The surface this binder covers on holo-[acyl-carrier-protein] synthase from Eisenbacteria bacterium is mostly helical, with a strand and a loop at its edges. Leucines and aromatic residues form a hydrophobic patch, bordered by several arginines.

The target sequence: MAIRGIGVDVVKVDRLVDSLERFGKRLENRLFTEAELDYCRRHMNPIPHLAARFAAKEAAFKAIGTGLSAGVGWKQAEVIQPGGQQPRLEFHGAALERFRALGGQHTHVSITHDGGLAIACVVIES

The starting design, a 71-residue minibinder of three helices: SELEETREFIEMLYSIFMMRYSKEVQEEYEDEFEELIEALLEEGGLSEDELEAFVAAFVREVIRRYRRAHR

The predicted pose of the binder on its target:
């Protein structure tokens, strides 16, 4: 088993707040799956949780070495957190194809938010 | 209008791509970004994917310049 990719990203929560105030649901629907929105909205303040998921998507795309080119969109990296358990990250579509081409078999994600920052790290393992 | 919706979409993409940088960095290049918006709207008929590619290329270029200016 070998590490095939690693990505880390940090997002200032206030930057997401500014964008959401300006663009509303159009931004939410561009960045997040309905399941991600539903999970975050269960919290009293969904915003830090949304920022953490954005950071996780950015970290995931860095880990597979693709960025957001060639048909890869933000919903193609999805954070899944059933029952408040540890989060998981799943790739879909073109991002999944690139994950497989890299030799990826397992993903690991860690996310946190504190002090106005959201941080995520993604590791891809064979 | 369709033009207003397209402008808003282009502006939204810029905000998303610039989110990892400070608001000051995003604001520093807004005049040049406005020139890009006008060119894209004048071209017309661009898909959302094409618009995204242009905005992404613009962001890559201005960040490259920013890093050179602020070593």
């Amino acid at each position: 088993m070998a590490i095939r990719g690693i990505g880390v990203d940090v997002v200032k929560v206030d930057r997401l707040v500014d964008s959401l105030e300006r663009f509303g649901k159009r931004l939410e629907n561009r960045l997040f799956t309905e399941a991600e929105l539903d999970y975050c909205r269960r919290h009293m303040n969904p915003i830090p949780h949304l920022a953490a998921r954005f950071a996780a998507k950015e970290a995931a795309f860095k880990a597979i070495g693709t960025g957001l080119s060639a048909g890869v969109g933000w919903k193609q990296a999805e954070v899944i957190q059933p029952g408040g358990q540890q989060p998981r990250l799943e790739f879909h579509g073109a991002a999944l194809e690139r994950f497989r081409a890299l030799g990826g078999q397992h993903t690991h994600v860690s996310i946190t938010h504190d002090g106005g920052l959201a941080i995520a790290c993604v590791v891809i393992e064979s | 209008s369709e033009l207003e919706e397209t402008r808003e979409f282009i502006e939204m993409l810029y905000s998303i791509f610039m989110m990892r940088y400070s608001k000051e960095v995003q604001e520093e290049y807004e005049d040049e970004f406005e020139e890009l918006i006008e060119a894209l709207l004048e071209e017309g008929g661009l898909s959302e994917d094409e618009l995204e590619a242009f905005v992404a290329a613009f962001v890559r270029e201005v960040i490259r310049r920013y890093r050179r200016a602020h070593r």

All structures and outcomes here are computed, and none is measured.

At the start, the binder's first helix lays Met12, Ile16, Phe17 and Met19 on the hydrophobic patch. The following loop and second helix meet the target's Arg15, while the third helix reaches its Arg30. Each candidate carries a mutation in the binder and is compared with the incumbent, the best design so far.

Problem: What is the expected effect on binding of E11Y, in the first helix?

Solution: Essentially none is expected. The binder's Glu11 forms a salt bridge with the target's Arg22 and rests against its Phe23. Tyrosine lies against both but gives up the charge pairing. New salt bridges, from binder Glu8 to target Arg22 and binder Asp49 to target Arg30, may compensate. The starting design remains the incumbent.

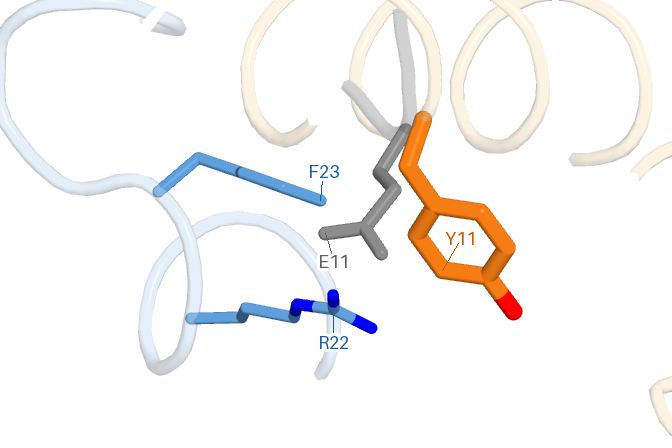
E11Y beside target Arg22 and Phe23, with the old side chain gray, the new one orange and target residues blue. Dashes in these pictures mark polar contacts in a single prediction; the text follows the consensus of the predictions, so the two can differ.

Problem: Does K23Q, in the second helix, give better affinity than the incumbent has?

Solution: No, predicted affinity is about equal. The binder's Lys23 leans on the target's Arg15 and pairs with its Asp18. Glutamine replaces these contacts with a hydrogen bond to Arg15, apparently an even trade. Lys23 stays.

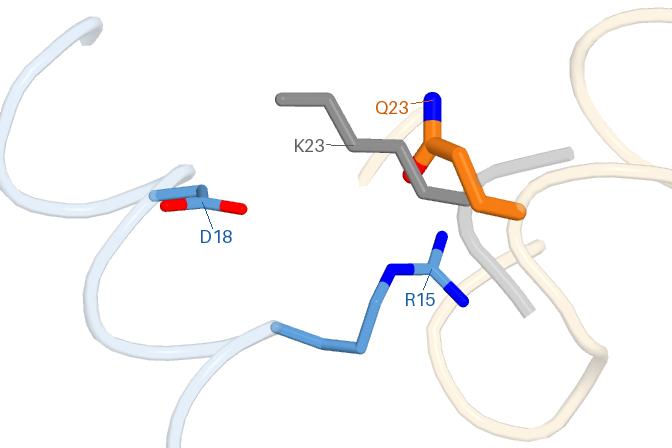
K23Q with target Arg15 and Asp18.

Problem: Would swapping the incumbent for Q26Y, also in the second helix, improve our binder?

Solution: No, it is predicted to be a lateral move. The binder's Gln26 hydrogen-bonds to the target's Arg15. Tyrosine presses against that arginine instead, while binder Lys23 stops doing so. The ring seems only to replace what is lost, and is not kept.

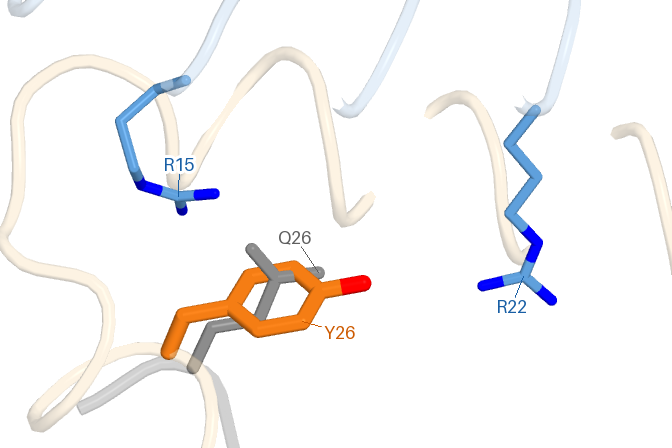
Q26Y with target Arg15 and Arg22.

Problem: Is binding tighter or looser after F9I, in the first helix?

Solution: Neither, in the prediction. The binder's Phe9 lies against the target's Arg26 and Arg30. The smaller isoleucine reaches only Arg26, and the hydrogen bond from the backbone of binder Glu5 to that arginine disappears. These contacts appear dispensable, but nothing is gained, so Phe9 stays.

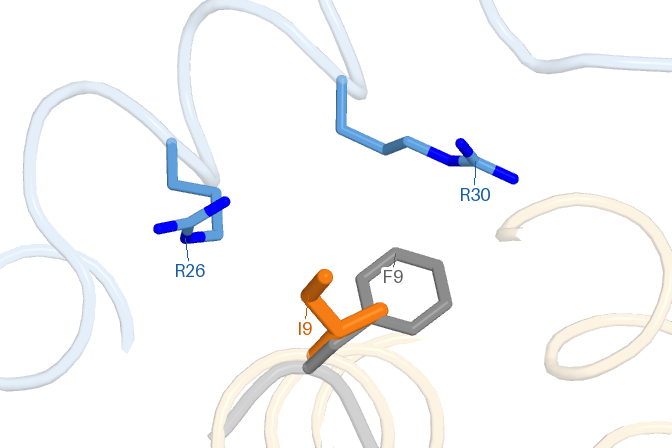
F9I with target Arg26 and Arg30.

Problem: Following L13F, one helical turn along, how does the binder compare with the incumbent?

Solution: It is predicted to bind worse, and the mutation is dropped. The binder's Leu13 only grazes the target's Arg30, whereas phenylalanine settles against it. Binder Glu8 gains a salt bridge to target Arg26, and the backbones of binder Met19 and Arg20 gain hydrogen bonds to target Arg15. However, the binder's Glu5, Phe9 and Ile16 lose contact with the target's Arg26, Arg30 and Leu31, respectively. The bulky ring may shift the helix, spoiling its fit in the hydrophobic patch.

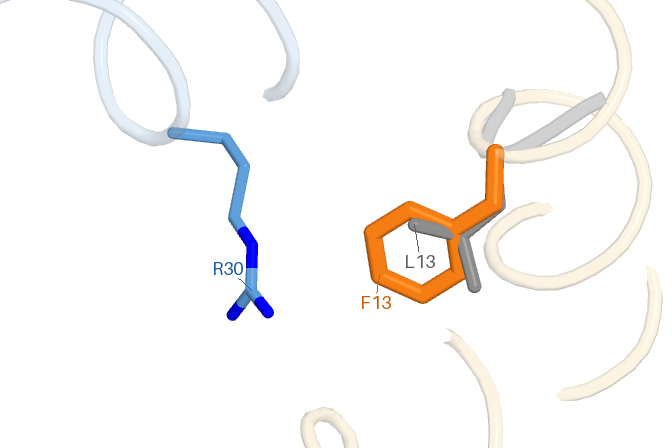
L13F with target Arg30.

Problem: What should we expect from R20N, in the loop after the first helix?

Solution: Binding is expected to stay about the same. The binder's Arg20 pairs with the target's Asp9 but sits near its like-charged Lys62. Neutral asparagine hydrogen-bonds to Asp9 and to the backbone of target Val10. Relief from repulsion plausibly offsets the lost salt bridge. Arg20 is retained.

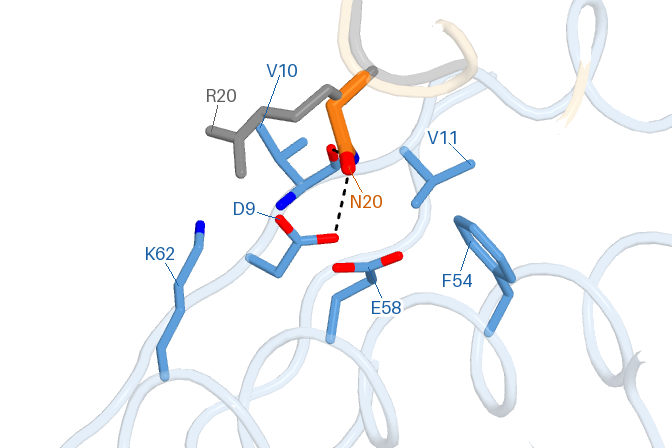
R20N with target Asp9, Val10, Val11, Phe54, Glu58 and Lys62.

Problem: Does Q26E, in the second helix, raise affinity above the incumbent's?

Solution: Yes, predicted affinity is better. The hydrogen bond from binder Gln26 to target Arg15 becomes a salt bridge. Glutamate has nearly the same shape as glutamine, so it probably adds charge attraction without disturbing the fit. This candidate becomes the incumbent, and Glu26 is carried forward.

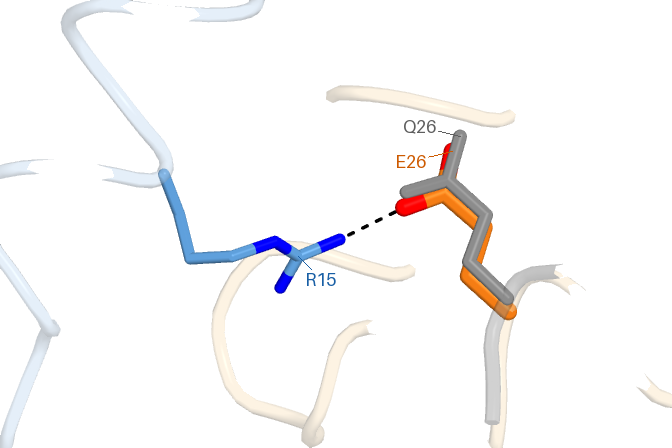
Q26E with target Arg15.

Problem: Would we improve on the incumbent by adopting E11R, in the first helix?

Solution: No, the modelled change is sideways. The binder's residue 11 still touches the target's Phe23, but now faces its Arg22 with a like charge instead of a salt bridge. Binder Glu8 also leaves Phe23. New salt bridges from binder Glu48 and Asp49, to target Arg26 and Arg30 respectively, may balance the losses. Glu11 stays.

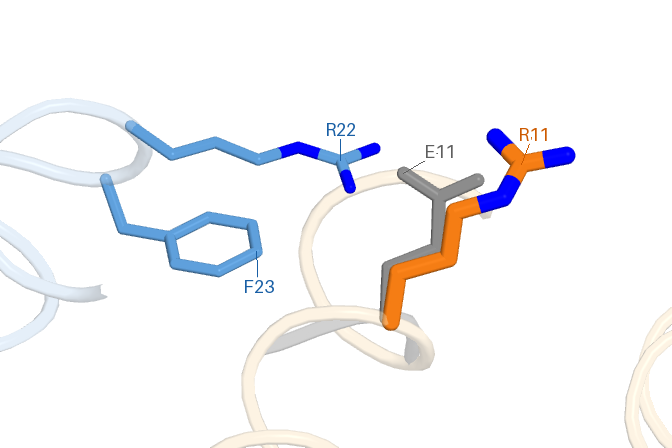
E11R with target Arg22 and Phe23.

Problem: Does V62R, in the third helix, tighten or loosen binding?

Solution: It is predicted to do neither. Valine makes no consistent contact with the target here, and nor does arginine, so the added charge presumably has nothing to act on. The incumbent stands.

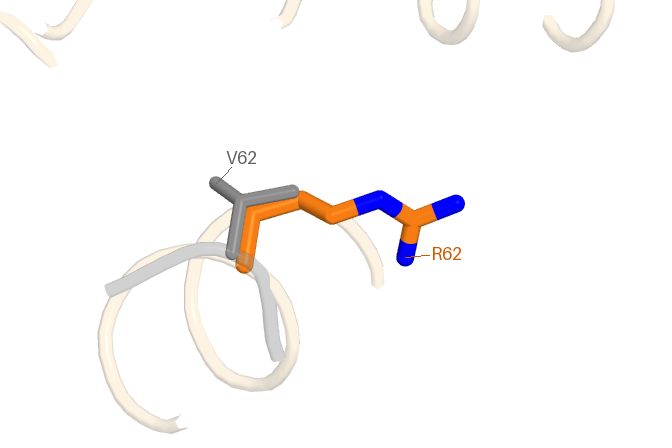
V62R, with no target residue near enough to draw.

Problem: With E26D in the second helix, how does binding compare with the incumbent's?

Solution: Modelled binding is worse. Like glutamate, aspartate forms a salt bridge with the target's Arg15. The backbone of binder Glu5 loses its bond to target Arg26, but F9I loses that too without penalty, so the contacts do not explain the result. Aspartate is shorter and less suited to helices, which may make the bridge more costly to form. Glu26 stays.

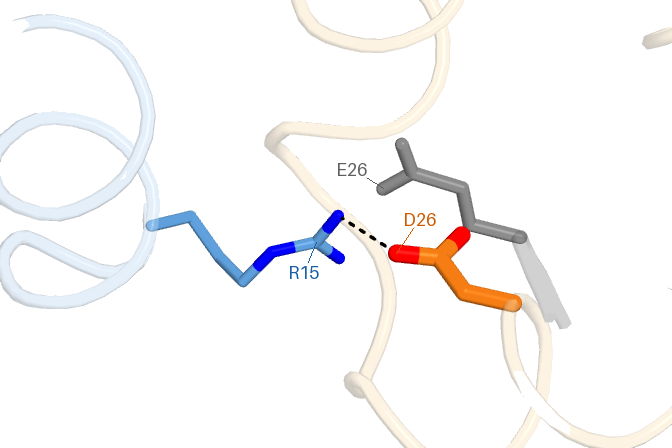
E26D with target Arg15.

Problem: What effect on binding is expected from E5Q, early in the first helix?

Solution: No real effect is expected. The binder's residue 5 hydrogen-bonds to the target's Arg26 through its backbone, which glutamine does just as glutamate does. The side chain's charge seems to matter little, and Glu5 remains.

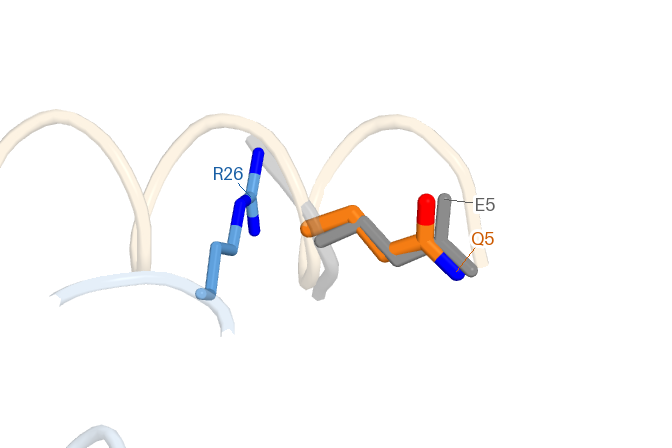
E5Q with target Arg26.

Problem: Does E38Q, in the second helix, offer better affinity than the incumbent?

Solution: No, computed affinity is much the same. Neither side chain engages the target consistently, so removing this charge leaves the interface as it is. The mutation is not adopted.

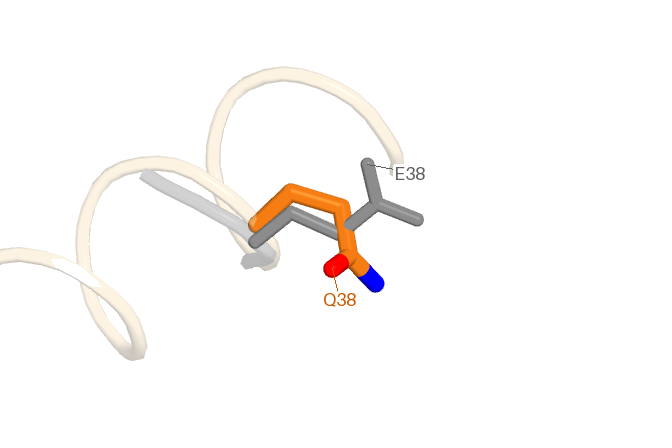
E38Q, with no target residue near enough to draw.

Problem: Would F9V, in the first helix, be an improvement on the incumbent?

Solution: No, the prediction puts them level. Valine keeps the binder's contact with the target's Arg26 but not with its Arg30, and the backbone of binder Glu5 again lets go of Arg26. As with isoleucine, a small branched side chain seems sufficient. Phe9 is retained.

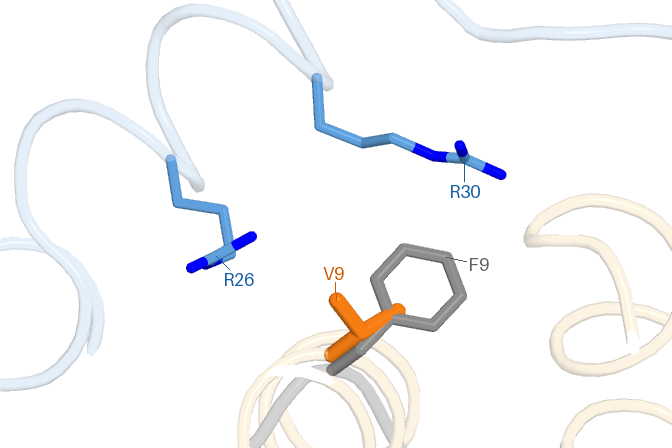
F9V with target Arg26 and Arg30.

Problem: Should we expect tighter or looser binding with F9L, at the same position?

Solution: Neither is predicted. Leucine only brushes the target's Arg26 and Arg30, which phenylalanine lies firmly against. Together, the substitutions here suggest that this packing contributes little. The incumbent is unchanged.

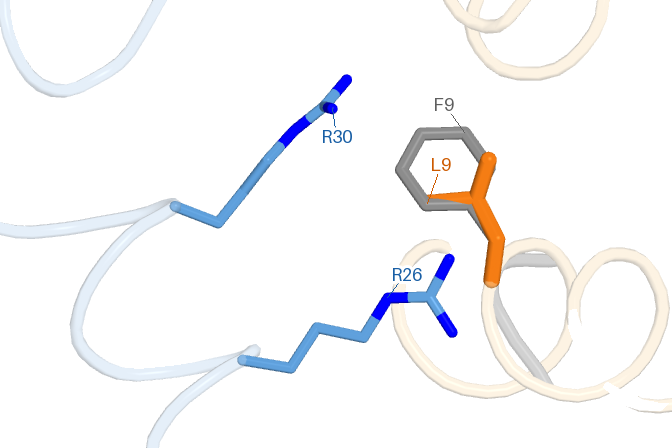
F9L with target Arg26 and Arg30.

Problem: After S22D, in the loop before the second helix, how does the binder measure up to the incumbent?

Solution: It is predicted to bind comparably. The binder's Ser22 makes only glancing contact with the target's Arg15, while aspartate finds a salt bridge with its Lys12. A pairing at the edge of a site may barely repay the cost of shedding water. Ser22 stays.

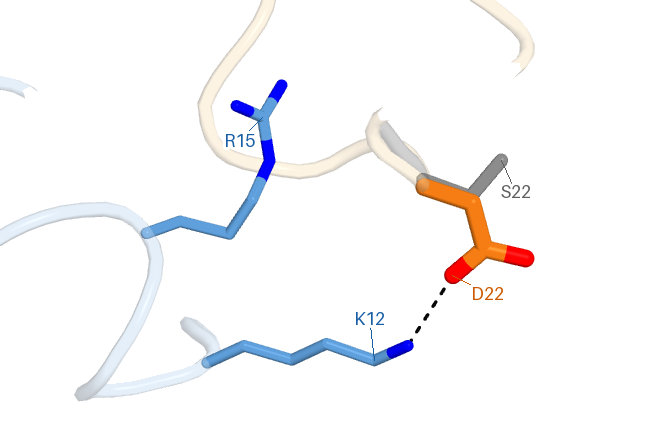
S22D with target Lys12 and Arg15.

Problem: What is E11K, in the first helix, expected to do to binding?

Solution: Very little is expected to change. Lysine keeps the contact with the target's Phe23 and loses the bridge to its Arg22. As with E11R, binder Glu8 leaves Phe23, while binder Glu48 and Asp49 pair with target Arg26 and Arg30. Every residue tried here touches Phe23, which may be why charge matters so little. Glu11 remains.

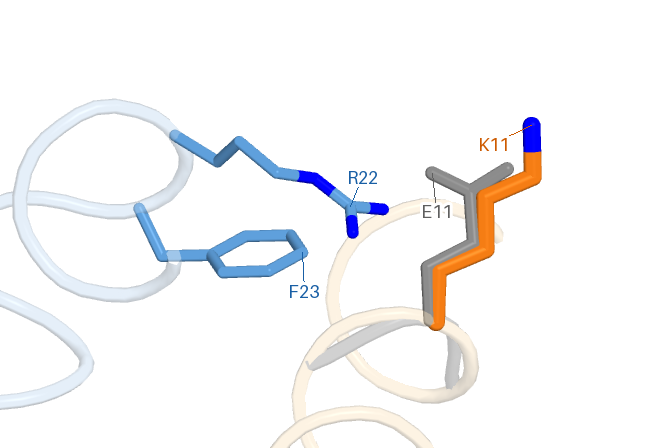
E11K with target Arg22 and Phe23.

Problem: Does F17H, late in the first helix, give better affinity than the incumbent's?

Solution: Yes, affinity is predicted to improve. Histidine sits against the target's Leu68 and Trp74, as phenylalanine does. In the third helix, binder Asp49 gains a salt bridge to target Arg30, and binder Glu52 gains a hydrogen bond to Trp74. The smaller, more polar ring may let that helix settle against the target, although the Asp49 bridge also appears in candidates that bring no gain. This candidate becomes the incumbent, carrying both Glu26 and His17.

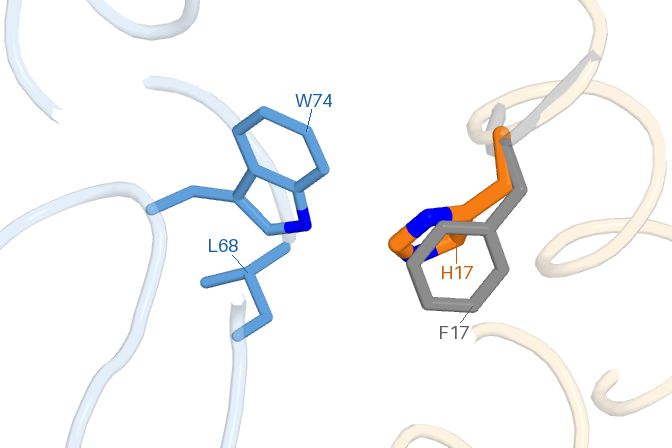
F17H with target Leu68 and Trp74.

Problem: Would replacing the incumbent with M18D, near the end of the first helix, improve our binder?

Solution: No, it is predicted to be a large setback. The backbone of the binder's Met18 hydrogen-bonds to the target's Arg15. With aspartate, no reliable bound arrangement emerges, so there are no new contacts to interpret. A short, charged side chain might destabilize the helix end that presents the backbone to Arg15, but that is conjecture. Met18 stays.

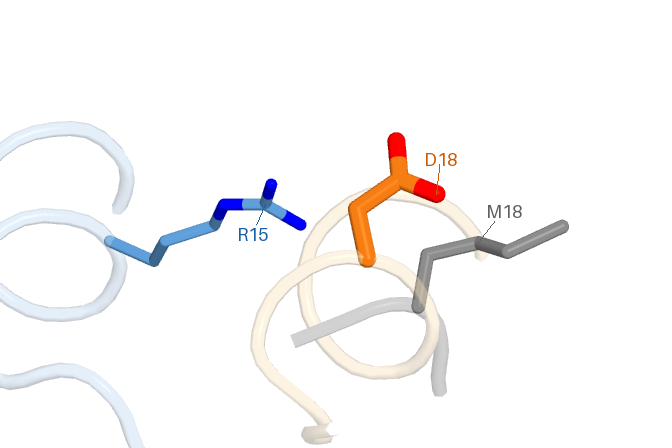
M18D with target Arg15.

The best design overall is therefore F17H/Q26E. It is predicted to bind far better than the starting design, and its interface is modelled with confidence.

The final sequence: SELEETREFIEMLYSIHMMRYSKEVEEEYEDEFEELIEALLEEGGLSEDELEAFVAAFVREVIRRYRRAHR

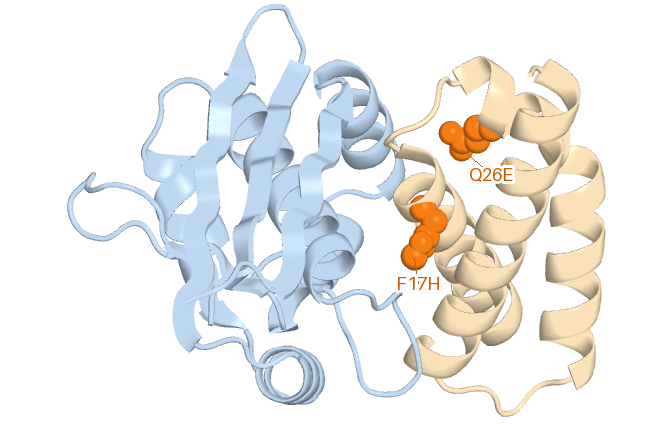
The whole final complex, with the target pale blue, the binder pale orange and the side chains that differ from the start as orange spheres.

For this target, the predictions favor a hydrophobic helix face bordered by acidic side chains. The binder's Met12, Ile16 and Met19 cover the patch that includes the target's Leu16, Phe23, Leu27, Leu31 and Phe54, though these binder positions are never varied. Against the target's Leu68 and Trp74, histidine is preferred to phenylalanine at binder position 17.

The target's Arg15 is best served by glutamate at binder position 26, along with backbone hydrogen bonds from binder Met18 and Tyr21. Binder Glu48, Asp49 and Glu52 gather around target Arg30, and binder Arg20 pairs with target Asp9 and Glu58. Binder positions 5, 9, 11, 20, 22 and 23 tolerate the substitutions tried, as do positions 38 and 62 away from the interface.

The predictions argue against phenylalanine at binder position 13, aspartate at 26 and, most strongly, aspartate at 18. A negative charge near an arginine is no guarantee of better predicted binding, since the length and placement of the side chain appear to matter as well.